Nanobody design against peroxynitrite isomerase

The target is peroxynitrite isomerase from a Pseudonocardiales bacterium.

Target sequence: MDAVTLGQGIELHAQCQPLAPLLGVWRGEGLAQYPSLLGQFRYGQQITFAHDGRPFLVYEARAWLLNSSGEVLRPAAREVGWWRVDEEETIEVVLAHMFGICEIYYGGRTGETTWELEADAIARTDTARETTAAARLYGILENGDLVYAEERALRGLPLQPHLSAQLARIAG

Starting nanobody, numbered sequentially along the chain: EVQLVESGGGQVETGGSLRLSCQASGSLSDFIIMAWFRQRPGKEREFVATIWIPLDATTYGSSVKGRFTISRDNAKSTVYLQMNSLKPEDTAVYYCYARRLFLRSWGQGTQVTVSS

Folding the sequences together gives this model.
């Protein structure tokens, strides 16, 4: 089922109105940086935000690695979850990642089209590398593109990956 | 710990302009975003503008869009807010904000007063 199609004709729950600009399917590119020790590399990404009229959005992000010419090399990270909103406009995000981590974020809207999230709880499988901290920032530019930045702290690594992306709306 | 120091506030008549500066104690390339917020008399702090450092992209609050411009000078580790066509409603304390992993840094604020 298409998550955007599931929301078609259904009124967005009033509590989710602070998230309304995020609805749709977004596609574009990002950069992964490892400060001071490694270079950076490009990835393509598609993000979907959808709803069924209840007080949460369904969220998926899929990524693929790109070479320097922009050609797709292989599939990369995938995450799925829900963006929930309470009656006081606090945003709660529950995510599951293909690399063995589940996260709970809390945050809120910081501007009309800007949102901040910080991970409150992070759990992992025995074989997953421990993420000890994570934060995300989302925004919509004047040209309508979705941008985000993500920072993670990984135990045992000297590098803290910084991700950023700019995605155009392709549906919804 | 990152320190942020705002300057450039002051008094100006309606329709005038001011440029605020925010100097960071470290390189701007260390941040994901830098932003301006303001607190108007009797109101909660509200978003004004953000610059997304890795993307060199900007976002603005609807009340300032088209009038204010956020920019940066990497060599000076400084972010600016150019405020044009100022209105009495823009009277506020303006705060610089910087974000990287778990670090949220706020400046001390600079007063902007727009007279009729």
């Amino acid at each position: 089922m298409d998550a955007v199609t599931l929301g078609q004709g259904i009124e967005l729950h009033a509590q989710c109105q602070p998230l309304a600009p995020l609805l749709g399917v977004w596609r574009g590119e990002g950069l992964a940086q490892y400060p001071s020790l490694l270079g950076q590399f490009r990835y393509g990404q598609q993000i979907t935000f959808a709803h069924d009229g209840r007080p949460f959005l369904v969220y998926e992000a899929r990524a693929w690695l790109l070479n320097s010419s922009g050609e797709v090399l292989r599939p990369a990270a995938r995450e799925v979850g829900w963006w929930r909103v309470d009656e006081e406009e606090t945003i709660e995000v529950v995510l599951a990642h293909m690399f063995g981590i589940c996260e709970i974020y809390y945050g809120g809207r910081t501007g009309e089209t800007t949102w901040e999230l910080e991970a409150d709880a992070i759990a992992r499988t025995d074989t997953a590398r421990e993420t000890t901290a994570a934060a995300r920032l989302y925004g919509i530019l004047e040209n309508g593109d979705l941008v985000y930045a993500e920072e993670r702290a990984l135990r045992g690594l000297p590098l803290q990956p910084h991700l950023s992306a700019q995605l155009a709306r392709i549906a919804g | 710990e990152v320190q942020l120091v705002e300057s450039g506030g002051g008094q100006v008549e309606t329709g005038g302009s001011l440029r605020l500066s925010c100097q960071a104690s470290g390189s701007l390339s260390d941040f994901i975003i830098m932003a301006w917020f303001r607190q108007r008399p009797g109101k909660e702090r509200e978003f004004v503008a953000t610059i997304w450092i890795p993307l060199d992209a900007t976002t603005y609050g609807s009340s300032v869009k088209g009038r204010f411009t956020i920019s940066r000078d990497n060599a000076k580790s400084t972010v600016y807010l150019q405020m044009n066509s100022l209105k009495p409603e823009d009277t506020a304390v303006y705060y610089c904000y910087a974000r990287r992993l778990f670090l949220r840094s706020w400046g001390q604020g600079t007063q902007v007063t727009v007279s009729s």

Every structure and binding outcome described here is computed, and none has been measured.

1. The double swap Y97->A/R99->H ranks worse than the starting design. Both positions are in the nanobody's CDR3. R99 makes a salt bridge to target E116 and rests against target L137, while Y97 just brushes E116. The mutant cannot be placed on the target with confidence, so its new contacts are unknown. Histidine is shorter than arginine and mostly uncharged, which makes a lost salt bridge a plausible cause, though removing the tyrosine ring may also matter. The starting sequence remains the working design.

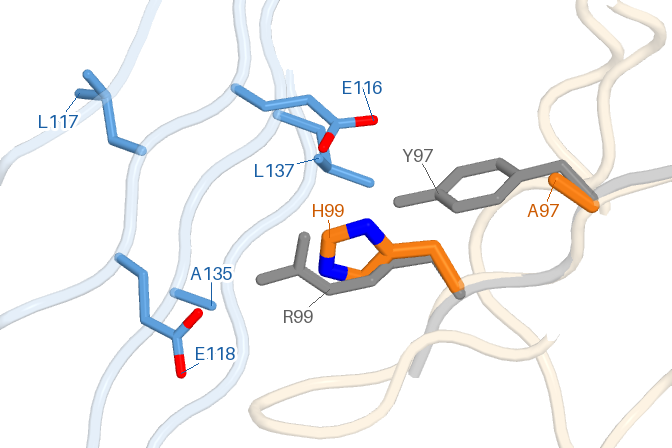
Y97->A/R99->H laid onto the earlier design's pose near target E116, E118 and L137, with old side chains in gray, new ones in orange and target residues in blue. The close-ups each come from a single predicted structure, whose polar contacts are dashed; the discussion ignores those that don't recur across predictions.

2. With R100->L, also in CDR3, the nanobody is inferior by the score. The arginine has only a glancing contact with target E151, yet the leucine mutant has no dependable predicted pose. So marginal a contact does not explain the result. A bulky hydrophobic group may suit this spot beside a carboxylate poorly, or it may disturb the loop. The swap is dropped.

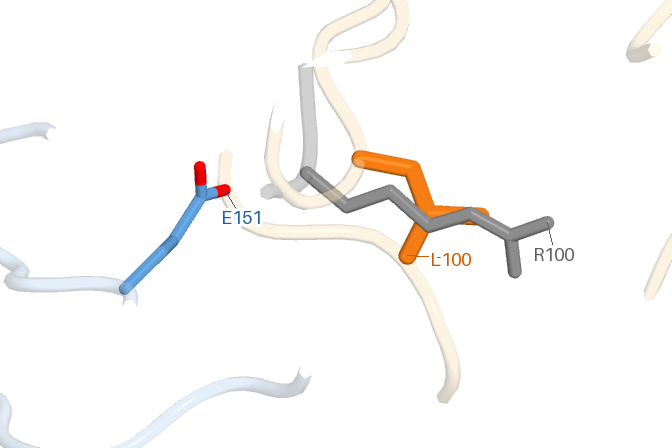
R100->L, shown with target E151.

3. T59->H in CDR2 ranks lower than the working design. The threonine lies against target L141, at the end of a strand, and with histidine the model no longer settles on a convincing complex. An imidazole ring is larger and differently shaped, and it may fit less well where a compact side chain meets the leucine. T59 stays.

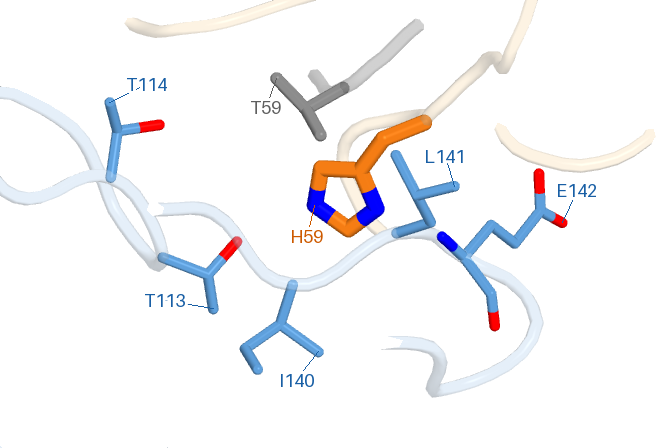
T59->H, with target T114, L141 and E142 among the residues drawn.

4. The mutant I32->S/L103->Y ranks better. In CDR1, I32 sits against target L137, A149 and E151, whereas serine gives up that packing and forms a hydrogen bond to E151. Position 103, in CDR3, makes no lasting contact with the target as either leucine or tyrosine. Elsewhere, the nanobody's W52 loses touch with target A149, and its P54 with target S164. A hydroxyl is a more natural partner for a carboxylate than a hydrocarbon is, so the serine offers a reasonable explanation, but the two swaps are not tested apart. Both enter the working design.

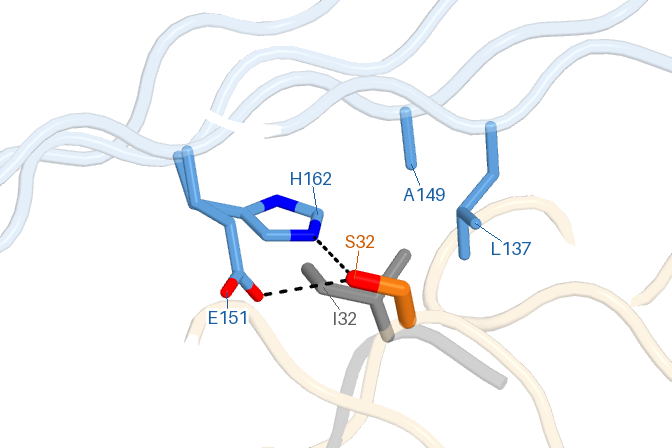
I32->S among target L137, A149, E151 and H162.

5. Combining I53->Q/F102->Y gives a mutant that ranks far worse. I53, in CDR2, has no persistent target contact, while F102, in CDR3, lies over target A133 and A153. The prediction yields no trustworthy arrangement for the mutant. These alanines offer a nonpolar surface with no side chain able to satisfy a tyrosine hydroxyl, which could be the difficulty. It is also possible that I53 supports the shape of CDR2 in a way glutamine cannot. Neither swap is kept.

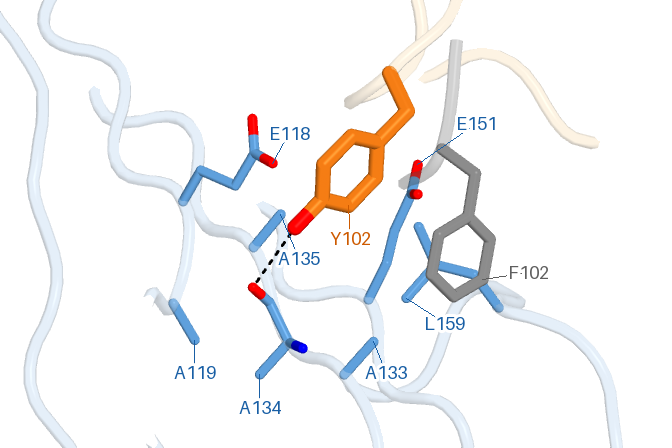
F102->Y beside target E118, A133, A134, A135 and E151.

6. S32->V/R104->N is inferior to the working design by the score. The nanobody's S32 hydrogen-bonds to target E151, and R104 in CDR3 forms a salt bridge with target E116. No reliable pose emerges for the mutant, but the chemistry is suggestive: valine has no hydroxyl, and asparagine has neither the charge nor the reach of arginine. Each swap thus takes a partner away from a target glutamate, and either or both could be responsible. The working design is unchanged.

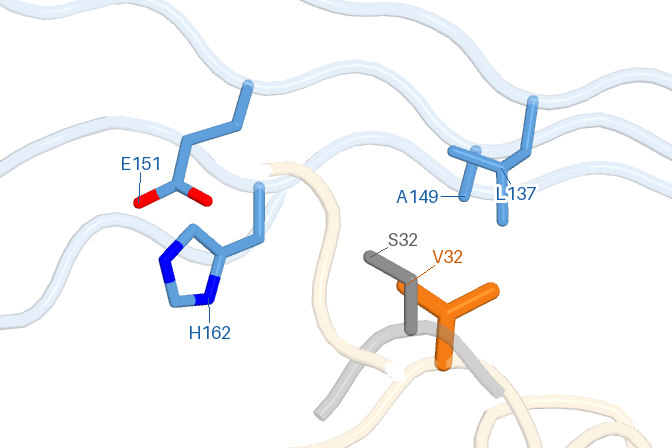
S32->V, drawn with target L137, A149, E151 and H162.

7. Two swaps to alanine, T58->A/R100->A, rank higher. Both sites are peripheral. T58 in CDR2 grazes target L141 and E142, and A58 grazes only L141; R100 skims target E151 and Q160, and A100 only E151. The clearer changes are at other nanobody residues. R99 gains a salt bridge to target E118, T59 comes against target T114, and P54 recovers its contact with target S164, while framework K65 loses a salt bridge to target E142. Trimming the side chains may let the loops seat differently, although the benefit cannot be assigned to either alanine alone. Both are carried forward.

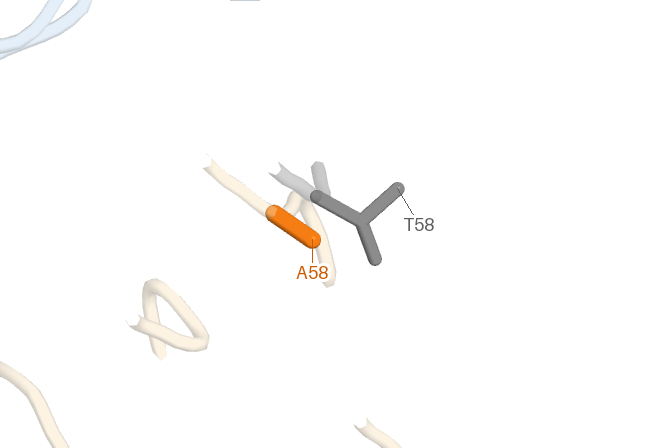
T58->A, with no target residue near enough to be drawn.

8. The single swap F102->L ranks far better. Phenylalanine at this CDR3 position contacts target A133 and A153. Leucine keeps those contacts, extends them to A134, A135, E151 and R152, and makes a backbone hydrogen bond to E151. The nanobody's S32 also gains a hydrogen bond to target H162. In exchange, its L101 comes away from target A135 and E151, and its Y60 from target E142. A flexible, branched side chain seems to nestle into this alanine-rich patch better than a rigid ring, letting the main chain lie against the target strand. L102 joins the working design.

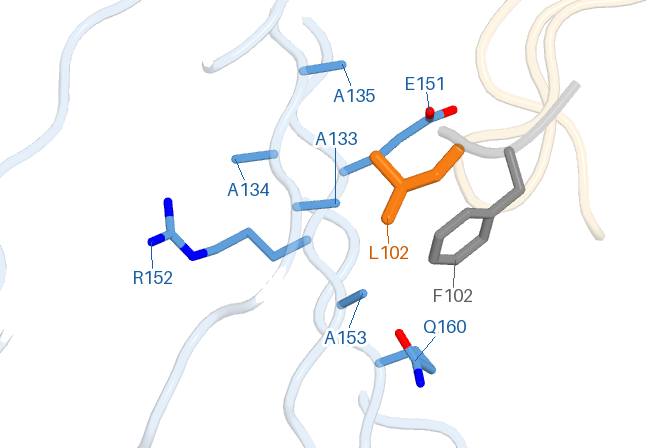
F102->L against target A133, A134, A135, E151, R152 and A153.

9. For T59->W/L101->N, the ranking is far lower. In the working design, T59 of CDR2 contacts target T114, and L101 of CDR3 only just reaches target E151. The mutant's placement is too uncertain for its contacts to be read. Tryptophan is much larger than threonine, and crowding would agree with the histidine result at position 59. Asparagine could also alter the loop right next to L102, so the cause remains open. Both swaps are discarded.

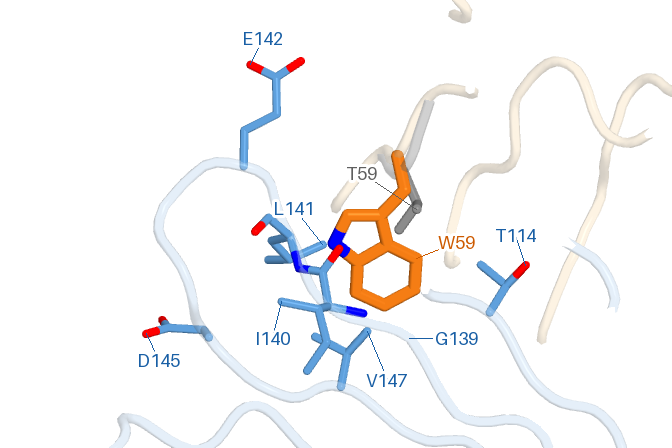
T59->W laid onto the earlier design's pose, near target T114, G139, I140, L141 and V147.

10. R99->S, on its own, is far inferior by the score. In the working design this CDR3 arginine forms salt bridges with target E116, E118 and E151 and lies against target L137. Serine keeps only a faint contact with L137. The nanobody's R104 picks up a salt bridge to E116, and its L102 slips off target A135. Arginine appears well suited here because its aliphatic stem covers the leucine while its charged tip reaches into the glutamate cluster. A short, neutral side chain does neither well, and R104 evidently cannot make up the difference. R99 is retained.

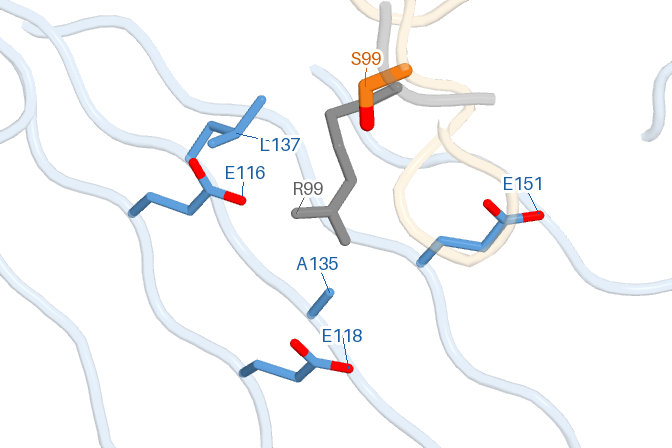
R99->S, with target E116, E118, A135, L137 and E151.

11. The CDR2 pair W52->T/T59->L ranks far worse. W52 spreads across target L137, Y138, G139, V147 and Y148, whereas threonine hardly reaches L137. Position 59 trades its contact with target T114 for leucine contacts with G139, I140, L141 and V147, and the whole pose shifts. The nanobody's P54 and L55 now meet target Q33 and L31, respectively, and L55 leaves target V147. Its S32 comes against target E151 but loses the hydrogen bond to H162, and framework S62 loses its bond to target E112. Leucine seems to occupy some of the surface that tryptophan vacates without replacing the ring's fit, though the two effects cannot be separated. The working design keeps W52 and T59.

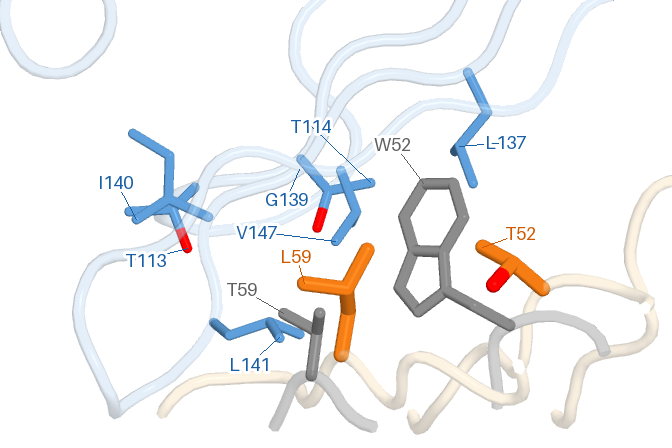
W52->T/T59->L, shown with target T114, L137, G139, I140, L141 and V147.

12. Shortening a CDR3 side chain with L102->V gives a lower rank. Valine still touches target A133 and A134, but loses leucine's contacts with A135, E151, R152 and A153. The backbone hydrogen bond to E151 passes to the nanobody's L101. Hydrophobicity alone is apparently insufficient: valine seems too short to span the patch, while phenylalanine has the size but a less suitable shape. Leucine stays.

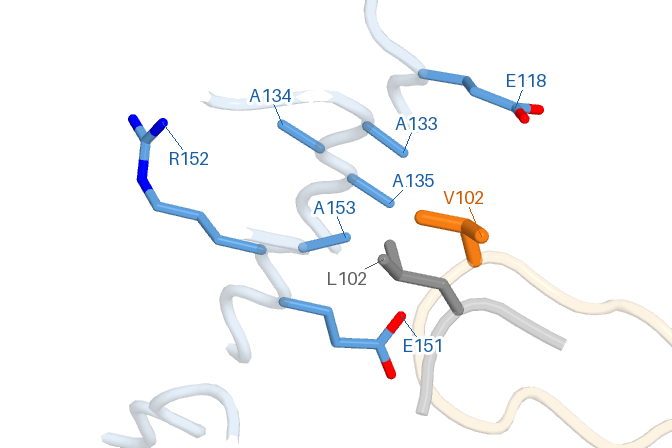
L102->V near target A133, A134, A135, E151, R152 and A153.

13. L55->T in CDR2 is far inferior by the score. The leucine rests against target V147, S164 and A165, and the threonine mutant has no credible modelled pose. Since this is a lone swap, the predicted loss belongs to position 55. Threonine is shorter and more polar, so it probably cannot cover this largely nonpolar surface between neighboring strands. The swap is not adopted.

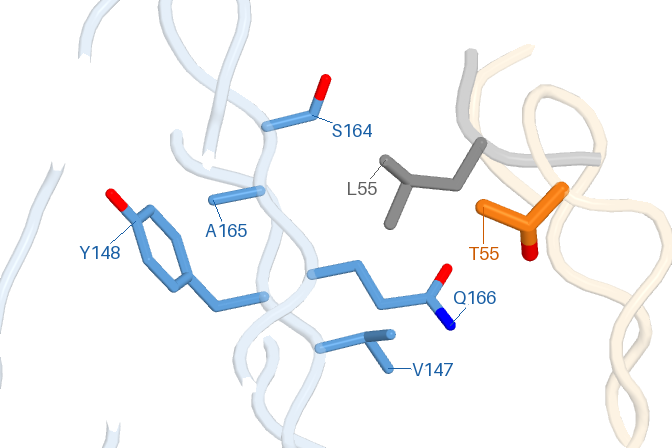
L55->T, with target V147, S164 and A165 among the residues shown.

14. The mutant F31->Y/A100->L ranks worse. F31 in CDR1 makes a slight contact with target H162, and tyrosine holds no stable target contact. Position 100 remains at the fringe of target E151 as either alanine or leucine, and the nanobody's W52 regains contact with target A149. These small changes do not account for the outcome. Leucine at 100 also ranks worse in mutant 2, which makes it a suspect without clearing the tyrosine. Neither is carried forward.

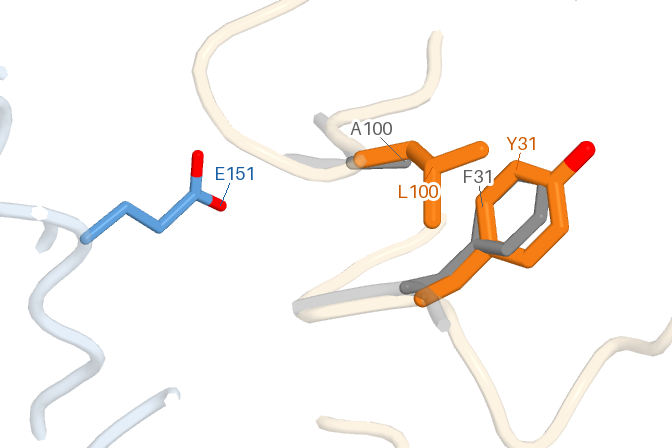
F31->Y/A100->L, shown with target E151.

15. With S32->R/A100->H, the design ranks far lower. The nanobody's S32 hydrogen-bonds to target E151 and H162, while A100 has only a passing contact with E151. The model cannot position the mutant reliably. Arginine might seem a good match for a glutamate, but it is much longer than serine and may not fit a site where a small hydroxyl already reaches its partners. Histidine adds bulk near the same glutamate, so both swaps could contribute. The working design stands.

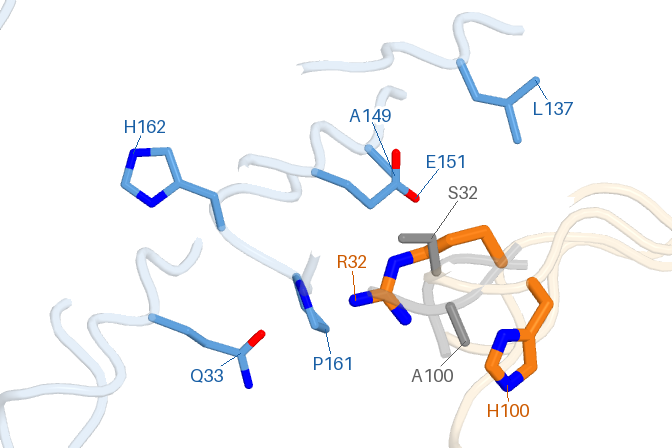
S32->R/A100->H near target Q33, L137, A149, E151 and H162.

16. W52->M ranks far worse than the working design. This CDR2 tryptophan covers target L137, Y138, G139, V147 and Y148, and with methionine the predicted complex becomes unreliable. Target G139 has no side chain, so it presumably leaves a flat stretch of sheet on which a broad ring can lie. Methionine is hydrophobic but narrow and flexible. Together with the threonine result, this suggests that the indole's size and shape matter, and W52 is kept.

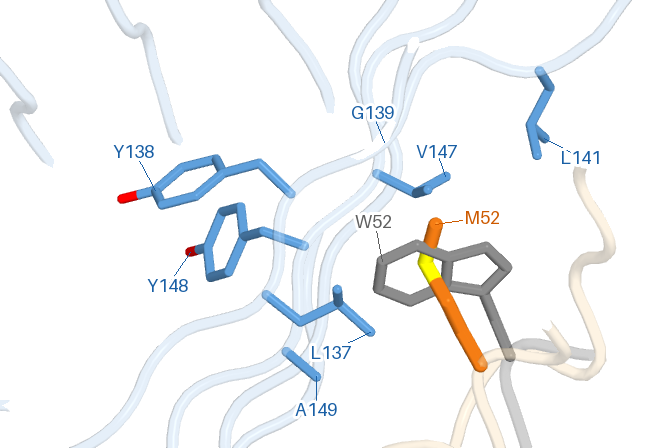
W52->M over target L137, Y138, G139, V147, Y148 and A149.

The best design overall is mutant 8, which carries I32->S/T58->A/R100->A/F102->L/L103->Y. It ranks far better than the starting nanobody, and its interface is predicted with confidence.

Final sequence: EVQLVESGGGQVETGGSLRLSCQASGSLSDFSIMAWFRQRPGKEREFVATIWIPLDAATYGSSVKGRFTISRDNAKSTVYLQMNSLKPEDTAVYYCYARALLYRSWGQGTQVTVSS

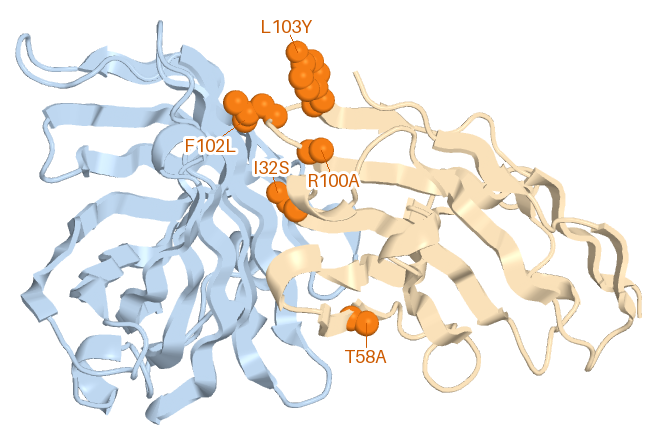
The whole final complex, with the target in pale blue, the nanobody in pale orange and the side chains that differ from the start as orange spheres.

On this target, the predictions favor a binder that covers the nonpolar parts of the sheet and answers the glutamates beside them. Single swaps give the firmest evidence for four nanobody positions. Position 52 favors tryptophan's broad ring over target L137 to G139, V147 and Y148. Position 55 favors leucine against target V147, S164 and A165. Position 99 favors a long, positive arginine among target E116, E118 and E151. Position 102 favors leucine over phenylalanine or valine, spanning target A133 to A135 and E151 to A153 with a backbone hydrogen bond to E151.

With less certainty, the predictions favor a small hydrogen-bonding serine at 32, facing target E151 and H162, and a compact threonine at 59, against target T114. The alanines at 58 and 100 and the tyrosine at 103 arrive only in paired swaps, so their separate worth is unknown. In the final model, the nanobody's Y97 and R104 add polar contacts to target E116 and E118, respectively, and framework F47, S62 and K65 support the edge formed by target T110 to E112, T114 and E142. The predictions argue against shrinking the side chains at 52, 55 or 102, removing the charge at 99, or putting bulky replacements at 32, 59 or 100.